# Mutating a nanobody against a UspA domain protein

The target was a UspA domain protein from Halobacteria: MVIVAAISDSDQSREIAARADELARAFDDRLHLVHVTEETEYTRIVEKQSGTRETDTGSVEDNAAGRAAEGLDEVVSADYEVVGRVGNPGKKVVEYAAEVDARYIVIGGRSRSPVGKALFGSVTQSILLNADRPVVTLTTPE

The starting nanobody, numbered sequentially along its chain, was: QVQLVETGGGLVQPGGSLRLSCTASGFNLGYFSMTWYRQAPGKQRELVAVIRRNGSNTNYTDSVRGRFTISRDNTKNMVYLQMNSLKPEDTAVYYCNVDTGRSWGQGTQVTVSS

The predicted pose of the binder on its target:
Amino acid sequence: MVIVAAISDSDQSREIAARADELARAFDDRLHLVHVTEETEYTRIVEKQSGTRETDTGSVEDNAAGRAAEGLDEVVSADYEVVGRVGNPGKKVVEYAAEVDARYIVIGGRSRSPVGKALFGSVTQSILLNADRPVVTLTTPE
Amino acid sequence: QVQLVETGGGLVQPGGSLRLSCTASGFNLGYFSMTWYRQAPGKQRELVAVIRRNGSNTNYTDSVRGRFTISRDNTKNMVYLQMNSLKPEDTAVYYCNVDTGRSWGQGTQVTVSS
């Protein structure tokens, strides 16, 4: 089967990838590292690149995913695929995990708030509420 | 500018050979498994061949196995499709893409006709 890990260009992506690698190796699964470019950011990049937009010429989301995966070879020993998508990050991660029938979705979470309650960002919360499969959530100090 | 570009297509007689090339500008192919697809007029785009990131594993659709060879050179940011023993049914627009990608370039036309 497949372990799907949601990565970004945040510091947390190294820990997410490392834990997803452990799961992939433990289950003898494949590892897919998924990065989602938000639609507003996608539009900004496309408009900046060219005054002439060709809907099929660019791989903006794939380039963004490759950049998000930079340096992850240092923490991932399993052979992995990098996956780029455009849209709402929470929605696209859940959709991709269903597409590949993933065993787990691995995501980041937030550390505790000053009052001791765990807080989840909007993307993490969306995945937890809408996923139809097990989700592994990591917490790290801010 | 980030893009994938396919080249090397053309008109060739049955039994002939062509070598297609795929390159990227502003985009490192080394992070991705790469796939050649083709689309004949009025048909769905179909997988032709796939090569893993490090070049260690390749796979082919049955209709091209033994005739086509996919390869890559990550130091040149290039992926290739060597097509031998071409048949009229190989006539199509050929596209390269990342294996999981949904964005497509313009492709390169291959026409096999007597």

All structures and binding outcomes here are computational estimates, and none was measured.

1. The first step changed the binder's G to Q at position 26 in CDR1, and T to N at 100 and S to Q at 103 in CDR3. The predicted effect was strongly negative. G26 and S103 had only grazed the target, whereas T100 had rested on target V83 and made a backbone hydrogen bond to R85. The variant could not be placed reliably, and no one mutation could be blamed.

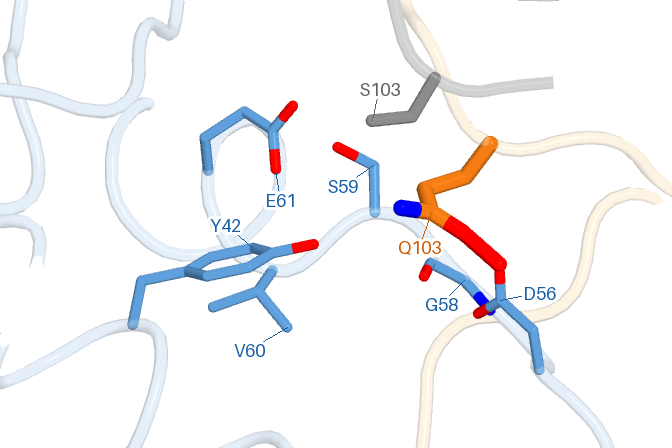
S to Q at 103 near target G58 and E61, with the old side chain gray, the new one orange and target residues blue. Dashes in these pictures mark polar contacts in a single prediction; the text follows the consensus of the predictions, so the two can differ.

2. T to S at position 100, on its own, was predicted to be highly deleterious, leaving no dependable binding mode. Serine keeps threonine's hydroxyl but lacks its methyl, so nonpolar contact with the target strand at V83 probably mattered.

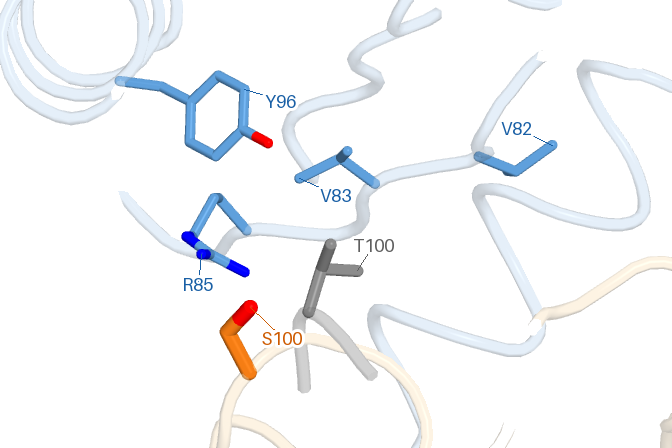
T to S at 100, overlaid on the earlier pose, with target V82, V83 and R85.

3. With F to N at position 32, G to D at 101 and R to V at 102, predicted binding was much weaker. Binder F32 had lain against target D62, G66 and V82, and R102 had touched target R85 and paired with E99; G101 had no consistent contact. The complex became uncertain, and the three effects could not be separated.

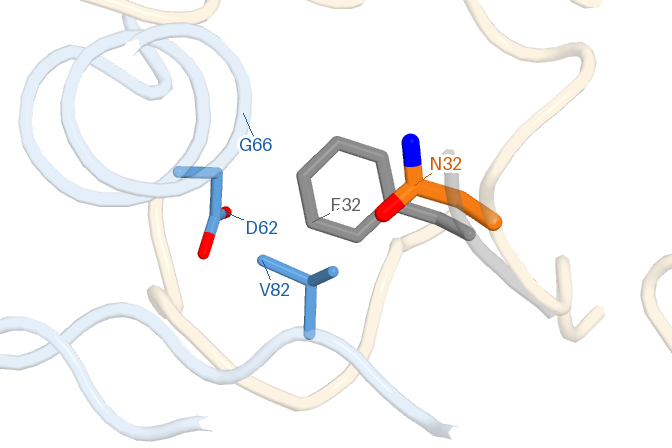
F to N at 32, superposed on the earlier pose, with target D62, G66 and V82.

4. R to F at position 53, in CDR2, was expected to give a far weaker binder. The arginine had formed salt bridges with target D73 and D79 while leaning on Y80. A neutral ring cannot pair with those acids, which may be why no convincing complex emerged.

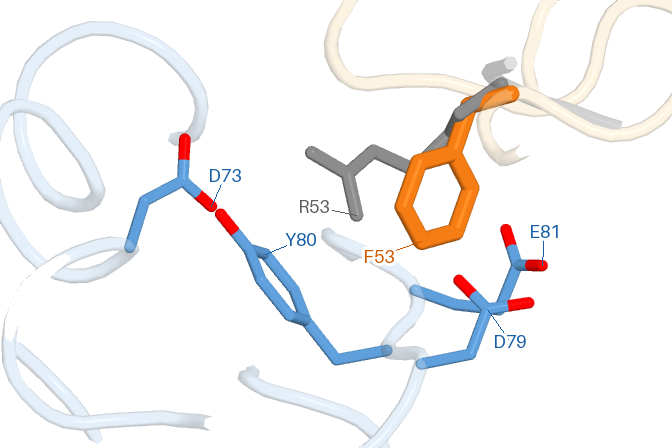
R to F at 53, overlaid on the earlier pose, with target D73, D79 and Y80.

5. F to H at position 32 had a large negative predicted effect, and the binder's placement became unreliable. Histidine is smaller and more polar, and presumably filled the space between the target's helix (D62, G66) and strand (V82) less well.

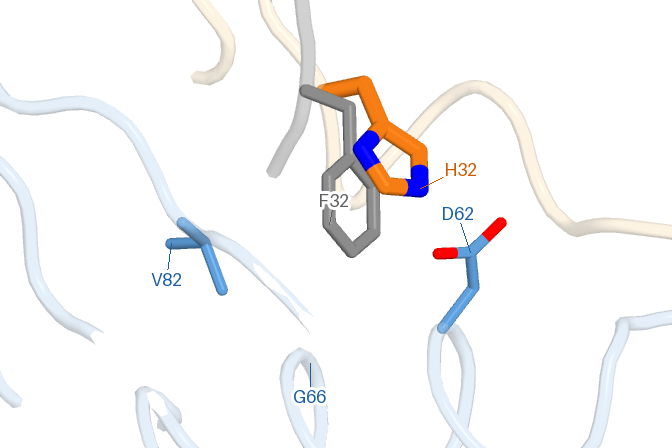
F to H at 32, with target D62, G66 and V82.

6. Combining F to Y at position 32, R to Y at 53 and N to R at 97 was predicted to be severely deleterious. Binder N97 had made no regular target contact, but the other mutations added a hydroxyl near target V82 and removed the charge facing D73 and D79. Without a trustworthy model, the cause remained open.

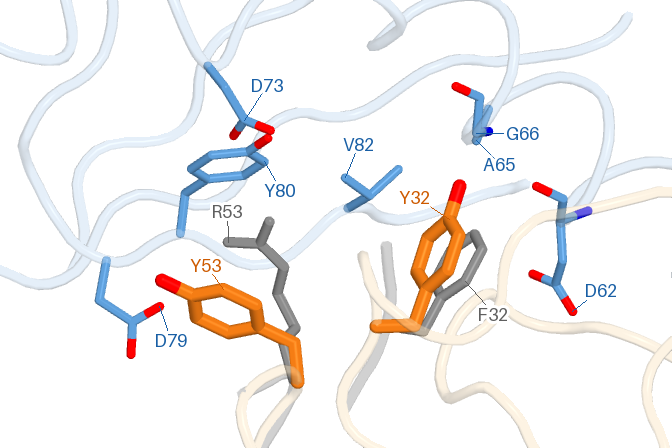
R to Y at 53 and F to Y at 32, overlaid on the earlier pose, with target D62, D73, D79 and V82.

7. For R to M at position 53, predicted binding was weaker. The binder adopted a different pose, in which M53 touched target D62 and V82 and made a backbone hydrogen bond to D62. Together with the phenylalanine result, this suggested that arginine's polar contacts helped set the original orientation.

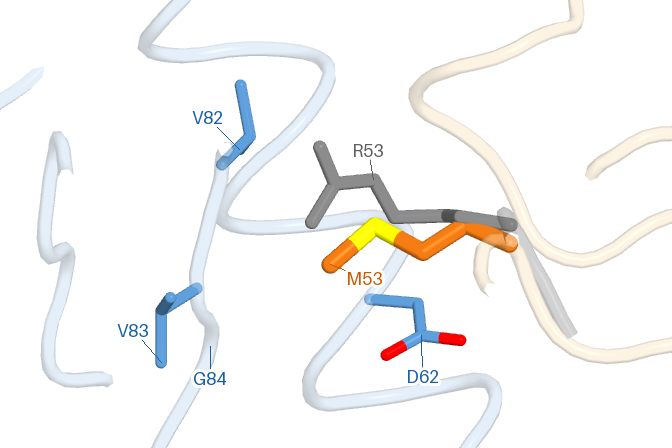
R to M at 53, with the old binder laid onto the new pose, near target D62 and V82.

8. R to Y at position 102 was predicted to weaken binding greatly, and yielded no credible pose. The arginine had paired with target E99, but also sat near the like charges of R85 and K92. The contacts did not settle the cause, though a rigid ring may have fitted poorly against R85.

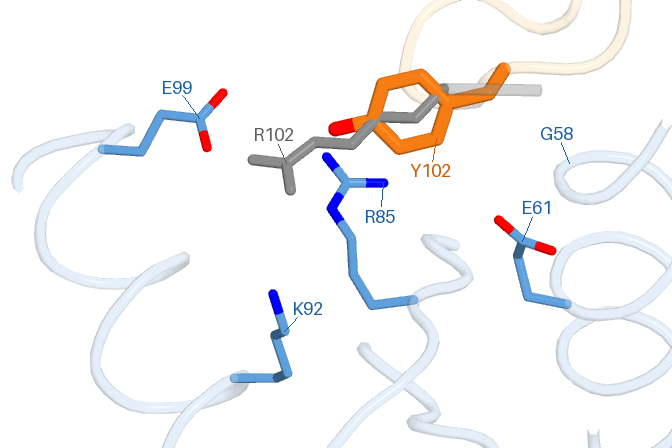
R to Y at 102, with target R85, K92 and E99.

9. Three CDR1 mutations, F to M at position 27, F to L at 32 and S to G at 33, were together expected to make a much weaker binder. They removed the ring lying on target S59 and N63, the ring beside V82, and the hydroxyl bonded to E81. No reliable complex was found, so the starting sequence remained the working design.

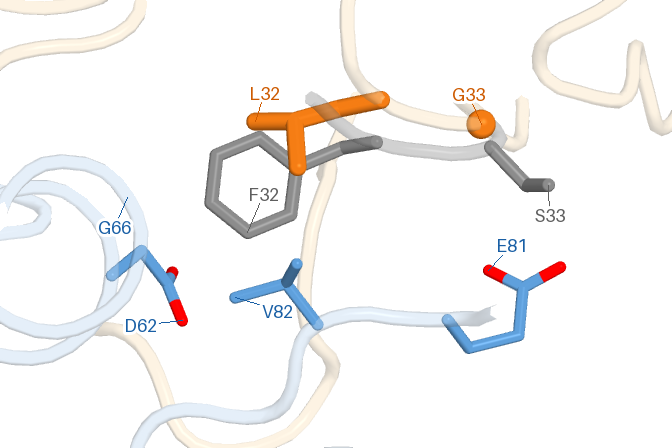
F to L at 32 and S to G at 33, superposed on the earlier pose, with target D62, G66, E81 and V82.

10. Y to W at position 31 was predicted to be beneficial and entered the working design. The tyrosine had touched target G66, A69 and E70; the tryptophan lay along N63, G66 and R67. Glycine leaves a flat patch on a helix, which the broader indole probably covered better. Binder R102 also lost its close approach to target K92.

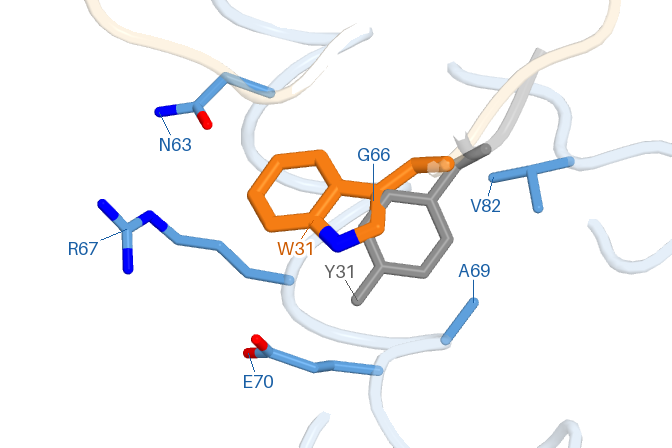
Y to W at 31, with target N63, G66, R67, A69 and E70.

11. The predicted effect of F to P at position 32 was sharply negative, with no well-defined complex. Proline could hardly span target D62 and V82 as phenylalanine had, and it may also have distorted CDR1.

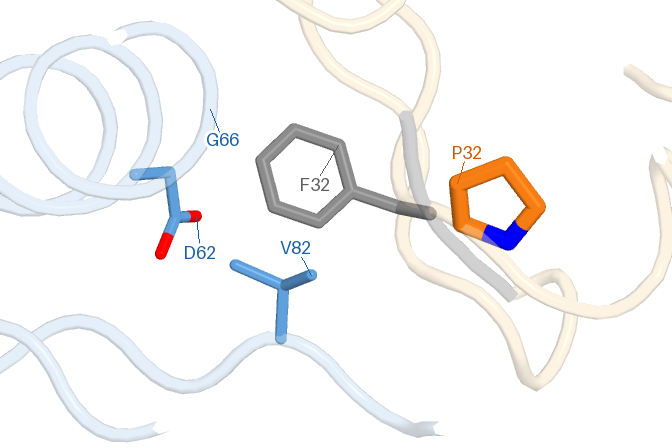
F to P at 32, with target D62, G66 and V82.

12. S to D at position 103 made predicted binding far weaker and the pose doubtful. The serine had sat against target G58, close to the acidic D56 and E61, which would plausibly repel a carboxylate.

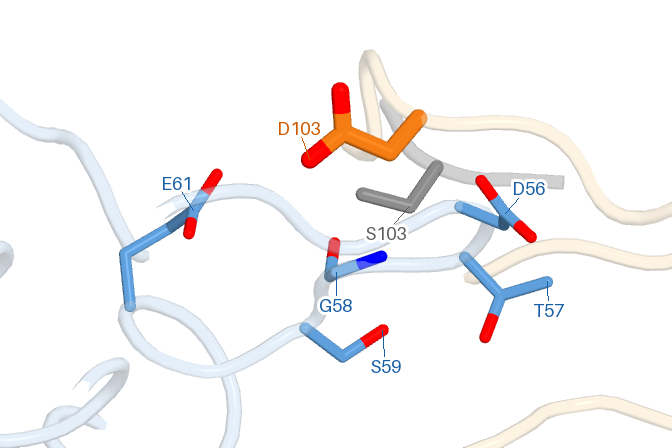
S to D at 103, with target D56, G58 and E61.

13. T to S at position 100, now alongside W31, was predicted to be deleterious. Threonine had touched target V83 and hydrogen-bonded to the V82 backbone and to R85, whereas serine only brushed R85. Binder V98 also lost target D62, and R102 lost R85 and E99, as though the smaller residue had loosened CDR3.

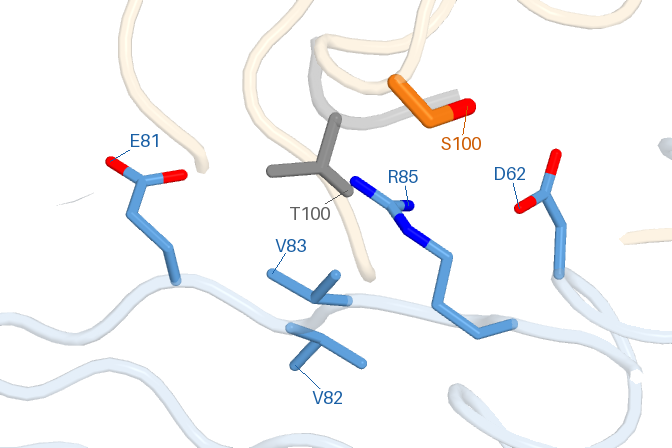
T to S at 100, with target V82, V83 and R85.

14. T to Y at position 100 gave stronger predicted binding and was carried forward. Tyrosine kept the backbone hydrogen bond to target R85 and traded the V82 and V83 contacts for H32 and E81, apparently covering more of the sheet. Binder R102 gave up its salt bridge to target E99 but reached E61, and both R102 and S103 gained backbone hydrogen bonds to D62.

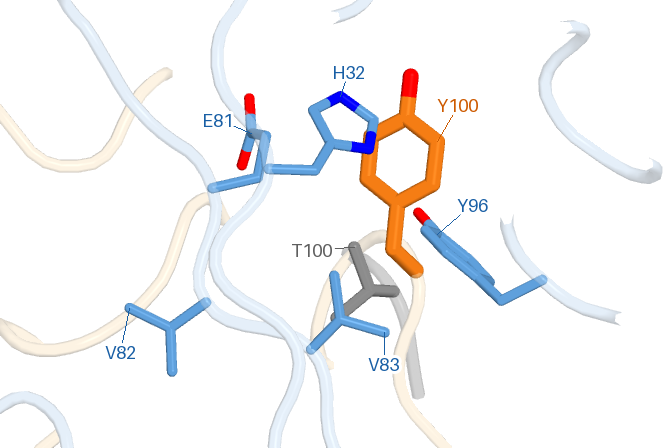
T to Y at 100, with target H32, E81, V82 and V83.

15. R to K at position 52, D to R at 99 and R to Q at 102 had a positive predicted effect, and all joined the working design. In CDR2, R52 had paired with target D79 but lain near R30; K52 bridged both D79 and E81. Binder D99 had faced the like charge of E81, where R99 formed a salt bridge. Q102 stayed against target R85 without the repulsion, although positions 102 and 103 lost their bonds to D62. Binder Y100 also reached target V83. Better charge matching was the likely explanation, but no mutation could be credited individually.

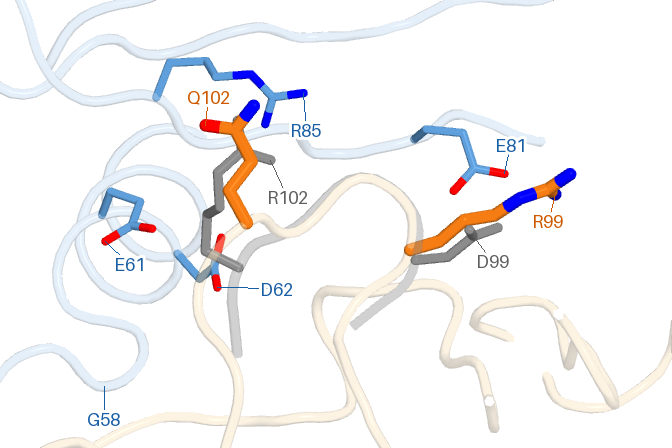
R to Q at 102 and D to R at 99, with target E61, D62, E81 and R85.

16. Reverting Y to T at position 100 was expected to give a weaker binder. Threonine regained its hydrogen bond to the target V82 backbone but lost H32 and E81, while binder V2 lost target V60 and S103 lost its bond to E61. The ring's coverage seemed worth more than the recovered bond, and Y100 stayed.

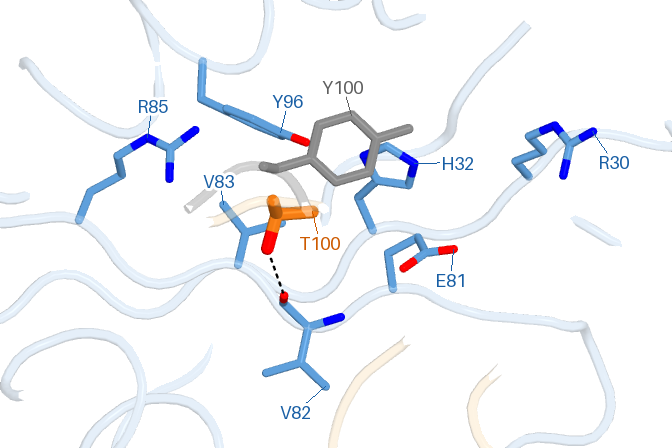
Y to T at 100, with target H32, E81, V82, V83 and R85.

17. F to L at position 32, alone this time, was predicted to be strongly deleterious. Leucine kept target V82 but lost D62, and binder W31 lost R67. New contacts from binder Q1 and V2 to target Q49 did not compensate. Hydrophobicity alone therefore seemed insufficient without the ring's reach.

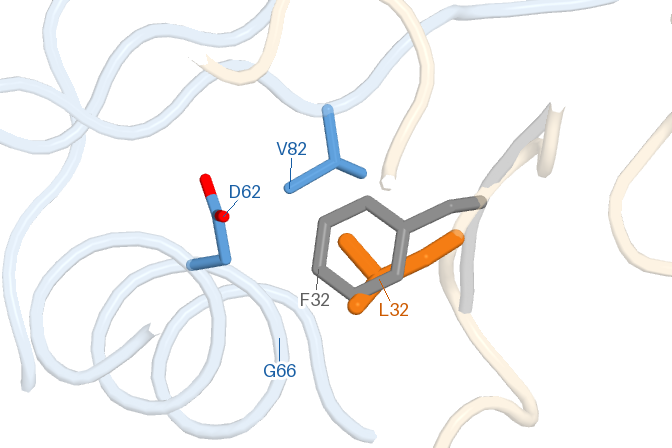
F to L at 32, with target D62, G66 and V82.

The best design came from step 15, carried W31, K52, R99, Y100 and Q102, and was expected to bind much more strongly than the start: QVQLVETGGGLVQPGGSLRLSCTASGFNLGWFSMTWYRQAPGKQRELVAVIKRNGSNTNYTDSVRGRFTISRDNTKNMVYLQMNSLKPEDTAVYYCNVRYGQSWGQGTQVTVSS

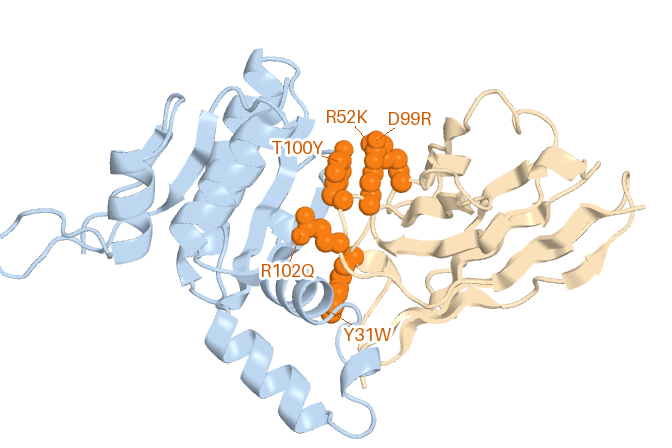
The final complex, with the target pale blue, the binder pale orange and the mutated side chains as orange spheres.

The predictions favored aromatic coverage at three binder positions: tryptophan at 31 over target G66 and R67, phenylalanine at 32 between D62 and V82, and tyrosine at 100 across H32, E81 and V83, with its backbone bond to R85. They also favored arginine at 53 beside target Y80 and, as a set, positive K52 and R99 facing D79 and E81 with neutral Q102 against R85. Binder V2, F27, S33 and S103 completed the modelled interface. The changes to avoid were replacing F32, shrinking position 100, putting a hydrophobic residue at 53 or tyrosine at 102, and placing an acid at 103 near target E61.